Side-chain changes in a minibinder against a bacterial CULT domain-containing protein

The starting design was a 67-residue minibinder with three helices, set against the strands and neighbouring loops of its target, a bacterial CULT domain-containing protein. All structures and outcomes described here were computed, and none was tested experimentally.

Target sequence: MEVICKQSPHRVSGEESKILSQKEEIIVCAYCNHYITDPLKQIIVNGSFSHVFANPHGYVFEIGCFSHAGGCRPSSMSSDEFSWFTGFSWQICSCNYCSNHLGWMFSSKLKIFYGLILERLIFP

Starting binder sequence: NKEERLKLLREAFYIYQELMNKYFEEGNLEKLREVLKDFFEFFKKYGGDFEYPEEILEEFMKRLEKR

Predicted structure:
């Protein structure tokens, strides 16, 4: 159940949802199509928007960096263990609507940003 | 001893991550695959609680190669 959420009833078809998303220029959850962030929130961290990272448990991800991601929430305790961004602690971030894992919120003393799993997002 | 082992694991972790970022930014997917495989084998041997299904890495690399 962690991968698939209960979908809201379709209004008409996926065509109308795609058109609305493009018209609003927003980035949505790939699992439930609800708002996550937008392209203007993309940022460069350590010289790149996107990164490939692995964890010590054998998972690998391609992430994109965002300054804000209002459609997701931190869903774990903060940890600095094996952080991909030196000087930042991390918390798991999940979609506000379907709770699927979308990435991490990275925090330092005065800065936060979001590393979101690109394949779990739909860009306009 | 355990603390020295953890310190070495952390140091190795960041060296591997720097290499992953380098090869990914260069578009050198062959080297990226090699680094990821080496990282997972290293942590499988020395990192403790670890499961690495090779098909997950292969599926990830295939998605990158299709871009």
């Amino acid at each position: 159940m962690e991968v698939i959420c209960k979908q809201s009833p379709h209004r008409v078809s996926g065509e109308e949802s795609k058109i609305l998303s493009q018209k609003e220029e927003i980035i949505v959850c790939a699992y439930c199509n609800h708002y996550i962030t937008d392209p203007l929130k993309q940022i460069i961290v350590n010289g790149s928007f996107s990164h490939v990272f692995a964890n010590p448990h054998g998972y690998v991800f391609e992430i994109g960096c965002f300054s804000h991601a209002g459609g997701c929430r931190p869903s774990s305790m903060s940890s600095d263990e094996f952080s991909w961004f030196t000087g930042f602690s991390w918390q798991i971030c999940s979609c506000n609507y379907c709770s699927n894992h979308l990435g991490w919120m990275f925090s330092s003393k005065l800065k936060i940003f979001y590393g979101l799993i690109l394949e779990r997002l739909i860009f306009p | 001893n355990k603390e020295e082992r953890l310190k070495l694991l952390r140091e190795a972790f960041y060296i591997y991550q720097e290499l992953m970022n380098k090869y990914f930014e260069e578009g050198n997917l062959e080297k990226l695959r090699e680094v990821l495989k080496d990282f997972f084998e290293f942590f499988k041997k020395y990192g403790g609680d670890f499961e690495y299904p090779e098909e997950i890495l292969e599926e990830f690399m295939k998605r990158l190669e299709k871009r």

The binder's first helix ran from the target loop bearing Phe82 and Trp84 to the strand spanning Ser50 to Asn55. Its second helix lay over target Ala54, Gly58 and Val60, and the following loop met target His57. Its third helix reached target Val52, Val60 to Glu62, and Glu119. Each mutant was made by changing binder residues in the best design so far, termed the baseline, and was compared with that design.

Mutant 1. Phe24Tyr altered a first-helix ring that rested against target Ser50, His51, Val52 and Glu62. The change was predicted to make the binder tighter than the starting design. Tyrosine retained that packing and added hydrogen bonds to target Ser50 and Glu62, while binder Phe40 gained contact with target Val60. The hydroxyl probably satisfied polar groups at the edge of a site that already suited an aromatic ring. This mutant became the baseline.

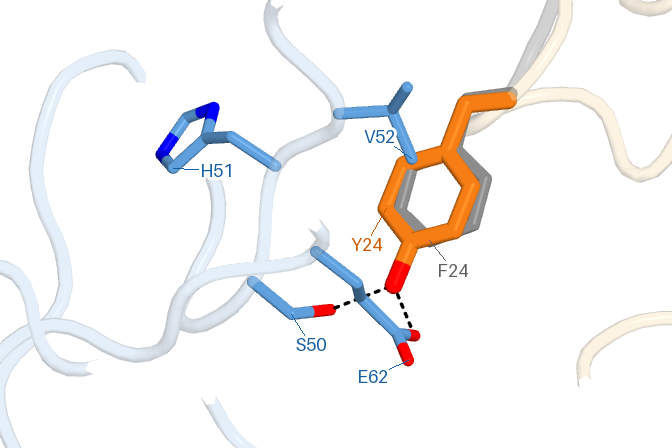
Phe24Tyr, with the old side chain in gray, the new one in orange, and target Ser50, His51, Val52 and Glu62 in blue. The close-ups each come from a single predicted structure, whose polar contacts are dashed; the text goes by what most predictions agree on, which may be fewer bonds.

Mutant 2. Glu25Gln was combined with Phe40Tyr. Glu25, in the first helix, had grazed target Asn46 and Ser48, and Phe40, in the second, had lain against target Gly58 and Val60. Carrying both changes, the binder was predicted to bind better than the baseline. Gln25 hydrogen-bonded to target Ser48 and the backbone of Ser50, whereas Tyr40 made no lasting contact with the target. An amide can donate hydrogen bonds that a carboxylate cannot, which may explain the gain, although neither change was tested alone. Both were carried forward into the new baseline.

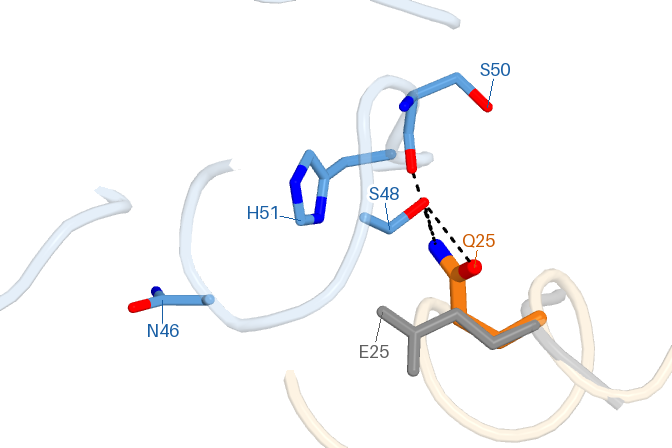
Glu25Gln beside target Asn46, Ser48, Ser50 and His51.

Mutant 3. Leu32Ile and Leu57Trp involved peripheral positions: Leu32, in the second helix, only brushed target Val52, and Leu57, in the third, had no persistent target contact. The prediction for the pair: a worse binder. Ile32 fell out of contact, Trp57 scarcely reached target Val60, and binder Gln17 lost its packing against target Trp84. These small differences did not clearly explain the result, and disturbed packing among the binder's own helices was one possibility.

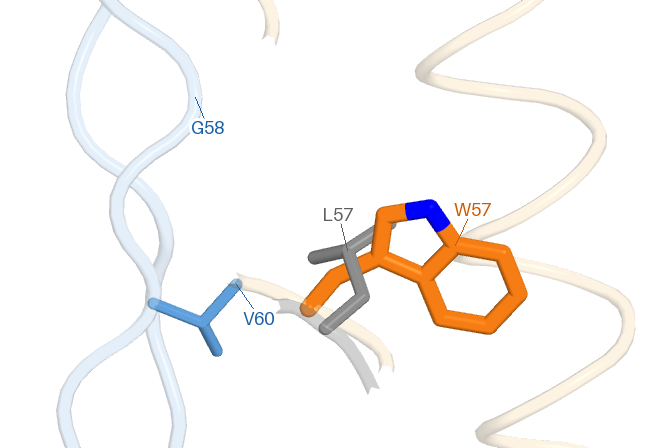
Leu57Trp with target Gly58 and Val60.

Mutant 4. Tyr14Met and Asn21Thr both lay in the first helix. Tyr14 had contacted target Phe82 and hydrogen-bonded to the Ser83 backbone. Asn21 had packed against target His51 and Phe53 and hydrogen-bonded to His51 and the Val52 backbone. Together, the changes were expected to make the binder looser than the baseline. Met14 only skimmed target Ser83, Trp84 and Thr86, while Thr21 preserved the hydrogen bonds of asparagine without its packing. A poorer fit at either site could have outweighed the gains elsewhere, which included a salt bridge from binder Arg10 to target Glu81.

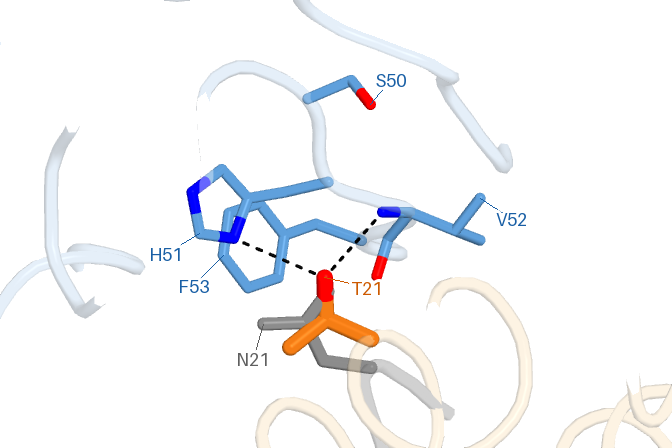
Asn21Thr alongside target Ser50, His51, Val52 and Phe53.

Mutant 5. Asn21Met replaced the same strand-binding amide, and Phe60Met replaced a third-helix ring seated on target Val52, Val60, Phe61 and Glu62. With these changes, modelled binding was far worse than for the baseline. Met21 touched only target His51 and formed no hydrogen bonds, Met60 no longer reached target Val52, and binder Gln25 lost its bond to the target Ser50 backbone. Weaker polar pairing along the strand probably contributed, but its effect could not be separated from removal of the ring.

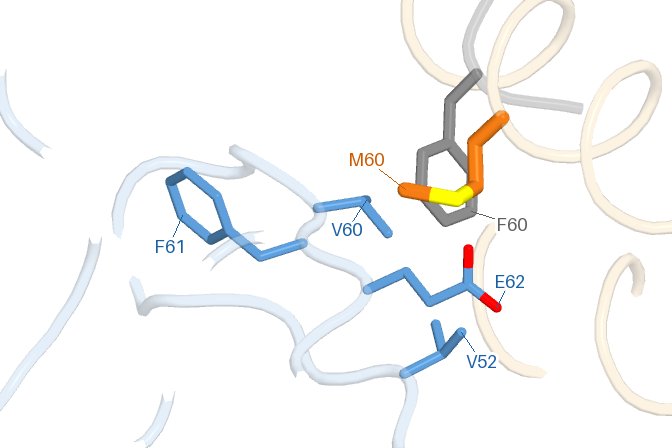
Phe60Met with target Val52, Val60, Phe61 and Glu62.

Mutant 6. Phe13Met altered a first-helix residue nestled among target Ala54, Asn55, Pro56, Phe82 and Trp84. The computed outcome: a worse binder. Methionine kept these contacts except the one with Trp84, and neighbouring binder Tyr14 lost its hold on target Phe82 and the Ser83 backbone. A flexible chain apparently filled this proline- and aromatic-lined site less well than a flat ring.

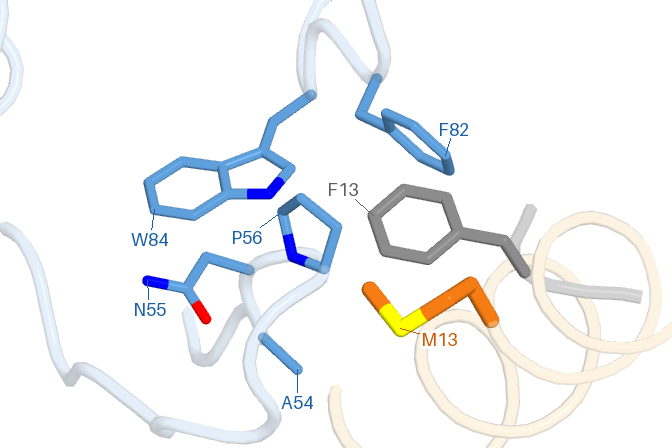
Phe13Met among target Ala54, Asn55, Pro56, Phe82 and Trp84.

Mutant 7. Phe39Leu changed a second-helix residue that leaned on target Ala54. It was predicted to loosen binding relative to the baseline. Leu39 hardly reached that alanine, and packing was also lost between binder Gln17 and target Trp84 and between binder Arg63 and target Glu119. Leucine was probably too short to span the gap, and new contacts from binder Met20 and Phe43 did not appear to compensate.

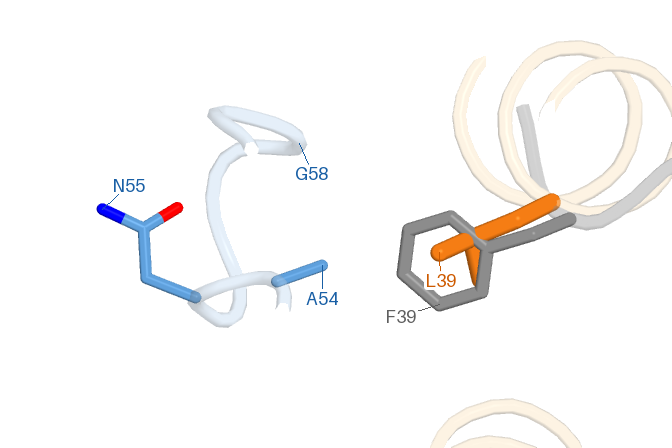
Phe39Leu near target Ala54, Asn55 and Gly58.

Mutant 8. Phe50Ser replaced a binder loop residue that lay against target His57. Carrying this change, the binder was expected to bind much like the baseline. The new serine hydrogen-bonded to the backbone of target His57, and binder Phe43 gained contact with target Pro56. Either these contacts offset the missing ring or the ring had contributed little. The change was not carried forward.

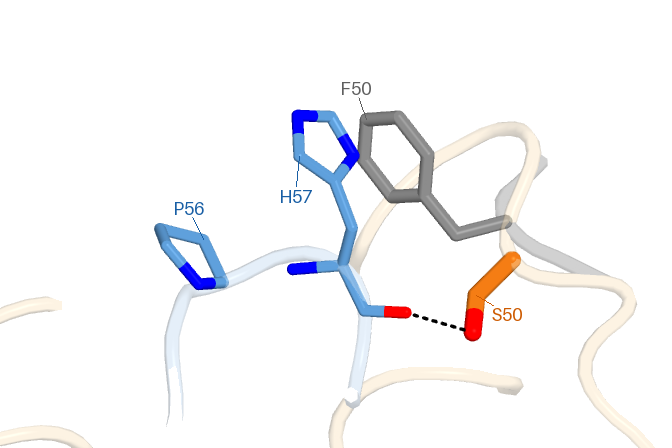
Phe50Ser next to target Pro56 and His57.

Mutant 9. Met20Glu was paired with Arg63Leu. Met20, in the first helix, had covered target Ala54, and Arg63, in the third, had packed against target Glu119 and formed a salt bridge with it. The predicted result: a much worse binder. Glu20 hydrogen-bonded to the target Ala54 backbone, and Leu63 still touched target Glu119 but could not pair with its charge. The binder also shifted on the target, and its Gln17 lost the bond to the Ala54 backbone. Placing a charge on a nonpolar patch and removing a salt bridge were both plausible causes.

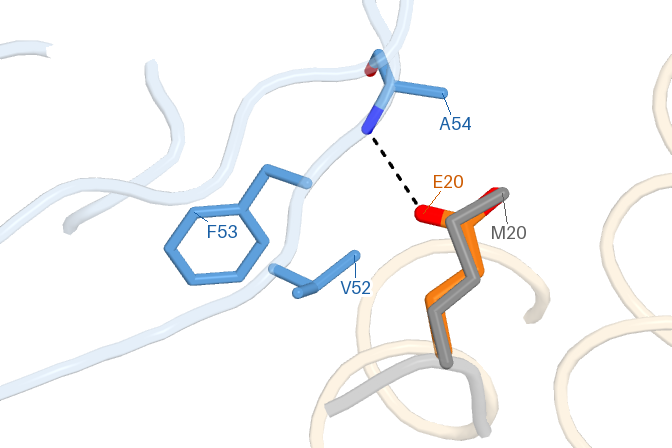
Met20Glu with target Val52, Phe53 and Ala54.

Mutant 10. Phe13Ile again replaced the ring surrounded by target Ala54, Asn55, Pro56, Phe82 and Trp84. The change was computed to make the binder far looser than the baseline. Ile13 reached only target Pro56 and Phe82, and binder Tyr14 lost its hydrogen bond to the target Ser83 backbone. Hydrophobicity alone thus seemed insufficient, with the short, branched isoleucine covering even less of the site than methionine had.

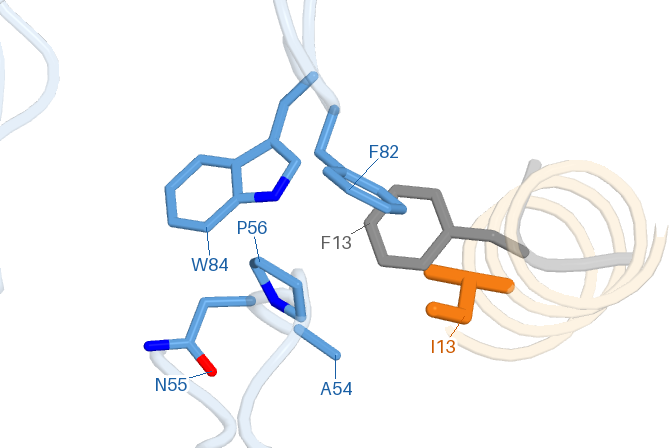
Phe13Ile among target Ala54, Asn55, Pro56, Phe82 and Trp84.

Mutant 11. Phe50Lys put a charged side chain in place of the loop ring that touched target His57. The modelled outcome: essentially no change in binding. Lys50 had no sustained contact with the target. Taken with the serine mutant, this suggested that the side chain at this position mattered little to the interface. The baseline was retained.

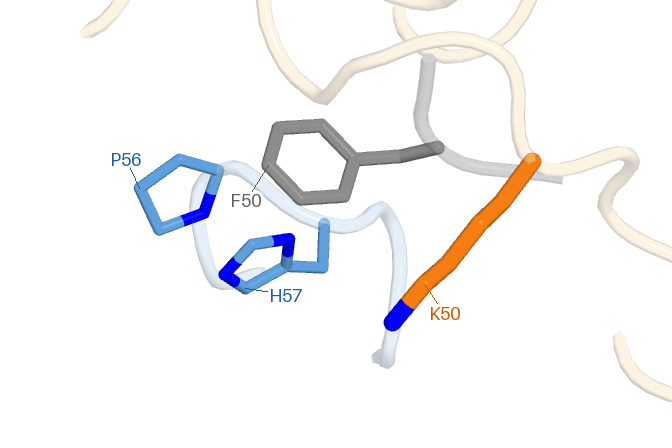
Phe50Lys next to target Pro56 and His57.

Mutant 12. Leu64Lys and Arg67Tyr lay at the binder's C-terminal end, where Leu64 had lightly touched target Glu62 and Arg67 had formed a salt bridge with it. Carrying both, the binder was predicted to bind far worse than the baseline. Lys64 packed against target Glu62 and took over the salt bridge, Tyr67 made no stable target contact, and binder Phe60 lost contact with target Phe61 and Glu62. Relocating the charge pair may have compromised the adjacent aromatic packing, although the effects of the two changes were not separated.

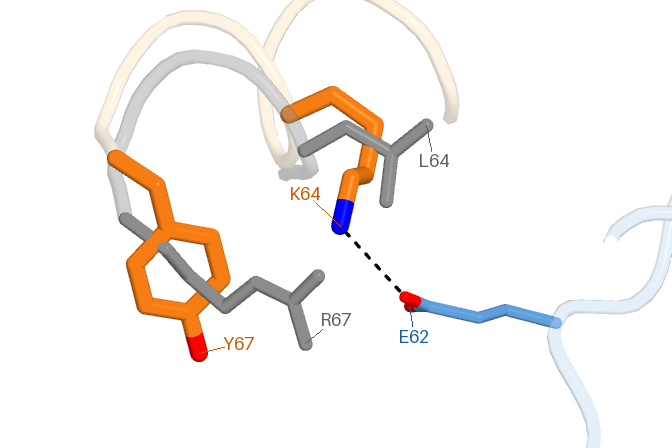
Leu64Lys and Arg67Tyr with target Glu62.

Mutant 13. Tyr24Asn was combined with Phe39Trp. Tyr24 had packed against target Ser50, His51, Val52 and Glu62, with hydrogen bonds to Ser50 and Glu62, and Phe39 had rested on target Ala54. The pair was expected to loosen binding greatly. Asn24 kept only the bond to target Ser50 and the contact with Val52, while Trp39 still met target Ala54. Binder Asn21 and Gln25 lost their respective bonds to the target Val52 backbone and to Ser48. Removing the tyrosine may have unsettled this polar network, though the bulk of tryptophan could also have contributed.

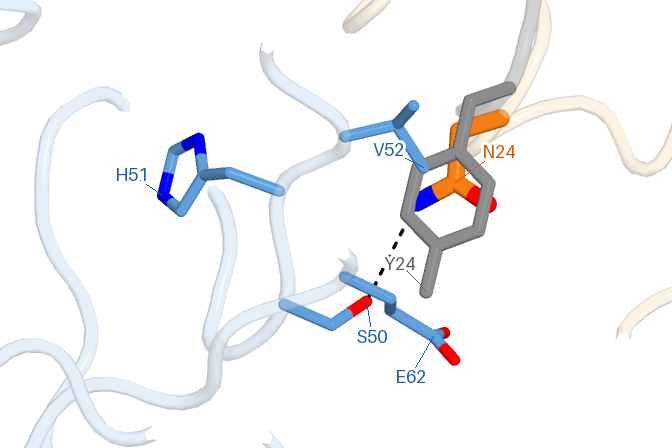
Tyr24Asn with target Ser50, His51, Val52 and Glu62.

Mutant 14. Asn21Gln lengthened the amide that engaged target His51, Val52 and Phe53, and Tyr52Phe removed the hydroxyl from a binder loop residue lying against target Tyr59. With both changes, the binder was computed to bind worse than the baseline. Gln21 reproduced the contacts of asparagine, and Phe52 touched target Gly58 as well as Tyr59. The contacts therefore did not account for the decline.

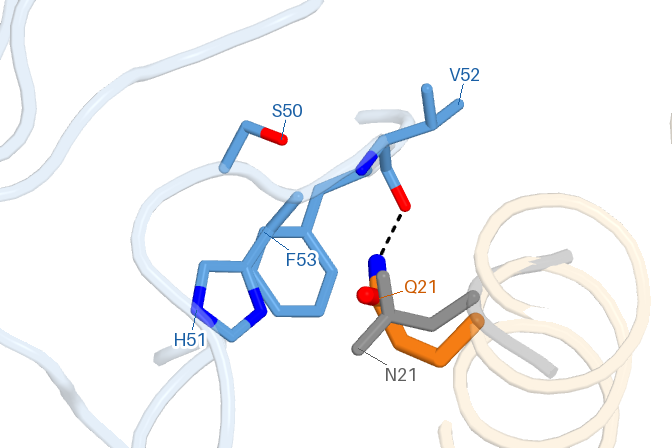
Asn21Gln alongside target Ser50, His51, Val52 and Phe53.

Mutant 15. Phe13His substituted an imidazole for the phenyl ring that contacted target Ala54, Asn55, Pro56, Phe82 and Trp84. The prediction: a worse binder. His13 hydrogen-bonded to the target Ala54 backbone but packed only against target Phe82, which binder Tyr14 no longer touched. As with methionine and isoleucine, contact with target Trp84 disappeared. A smaller, polar ring apparently could not replace the broad nonpolar face of phenylalanine.

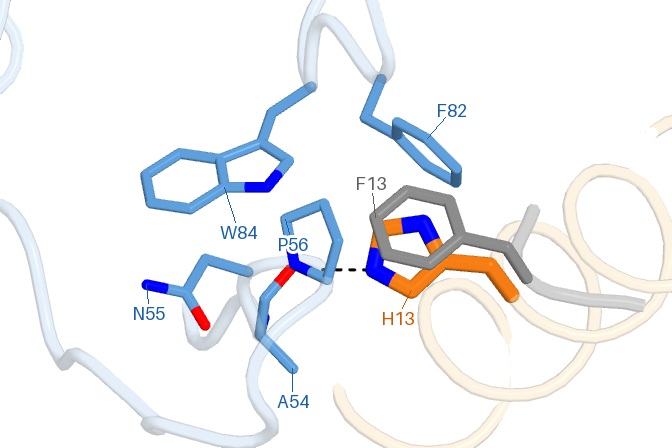
Phe13His among target Ala54, Asn55, Pro56, Phe82 and Trp84.

Mutant 16. Leu36Phe was paired with Leu64Asn. Leu36, in the second helix, had sat against target Val60, and Leu64, in the third, had just reached target Glu62. The changes were predicted to make the binder much looser than the baseline. This mutant could not be placed reliably on the target, so no contacts were available to explain the result. Crowding by the larger ring and destabilization of the helix by asparagine were both possible.

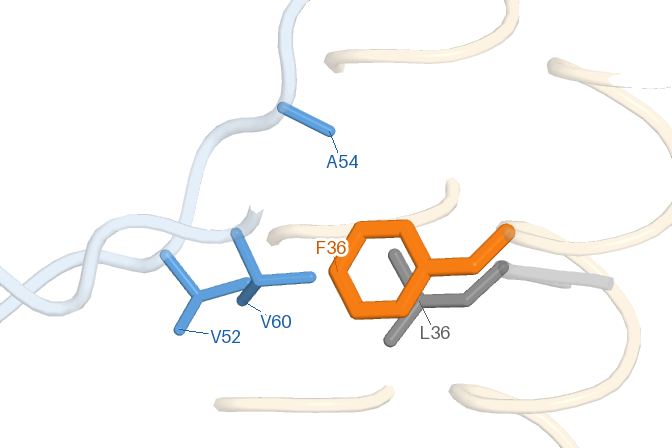
Leu36Phe with target Val52, Ala54 and Val60.

The best design overall was mutant 2, which carried Phe24Tyr, Glu25Gln and Phe40Tyr. It was predicted to bind far better than the starting design, and its interface was modelled with confidence.

Final binder sequence: NKEERLKLLREAFYIYQELMNKYYQEGNLEKLREVLKDFYEFFKKYGGDFEYPEEILEEFMKRLEKR

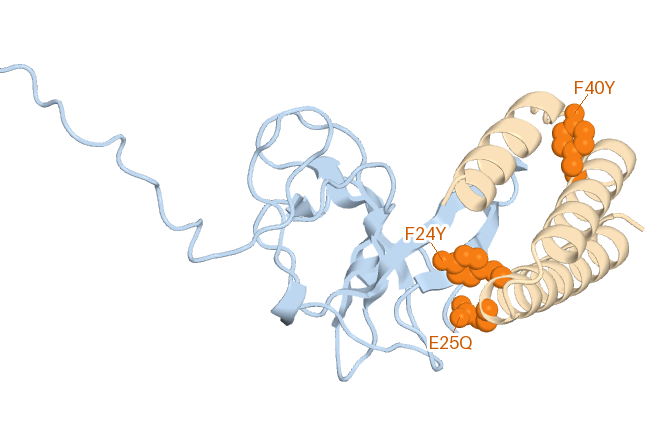
The final complex, with the target in pale blue, the binder in pale orange, and the side chains that differ from the start as orange spheres.

The predictions favored a binder whose first helix placed an aromatic residue near each end of the site, with amides along the target strand. Binder position 13 preferred phenylalanine to methionine, isoleucine or histidine for packing among target Pro56, Phe82 and Trp84. Position 24 preferred tyrosine, which combined ring packing with hydrogen bonds to target Ser50 and Glu62. Binder Gln17, Asn21 and Gln25 bonded to the strand's backbone, although Gln17 was never varied and the other two were changed only alongside other residues. On the second helix, phenylalanine was favored over leucine at position 39, opposite target Ala54.

Paired changes suggested, less directly, keeping binder Tyr14 by target Phe82, the nonpolar Met20, Leu36 and Phe60 over the target strands, and Arg63 and Arg67 opposite target Glu119 and Glu62. Binder loop position 50 tolerated both serine and lysine. The predictions weighed against shrinking the central aromatic residues and against giving up their packing for an isolated hydrogen bond or salt bridge. The clearest predicted gain came from adding hydrogen bonds while leaving that packing intact.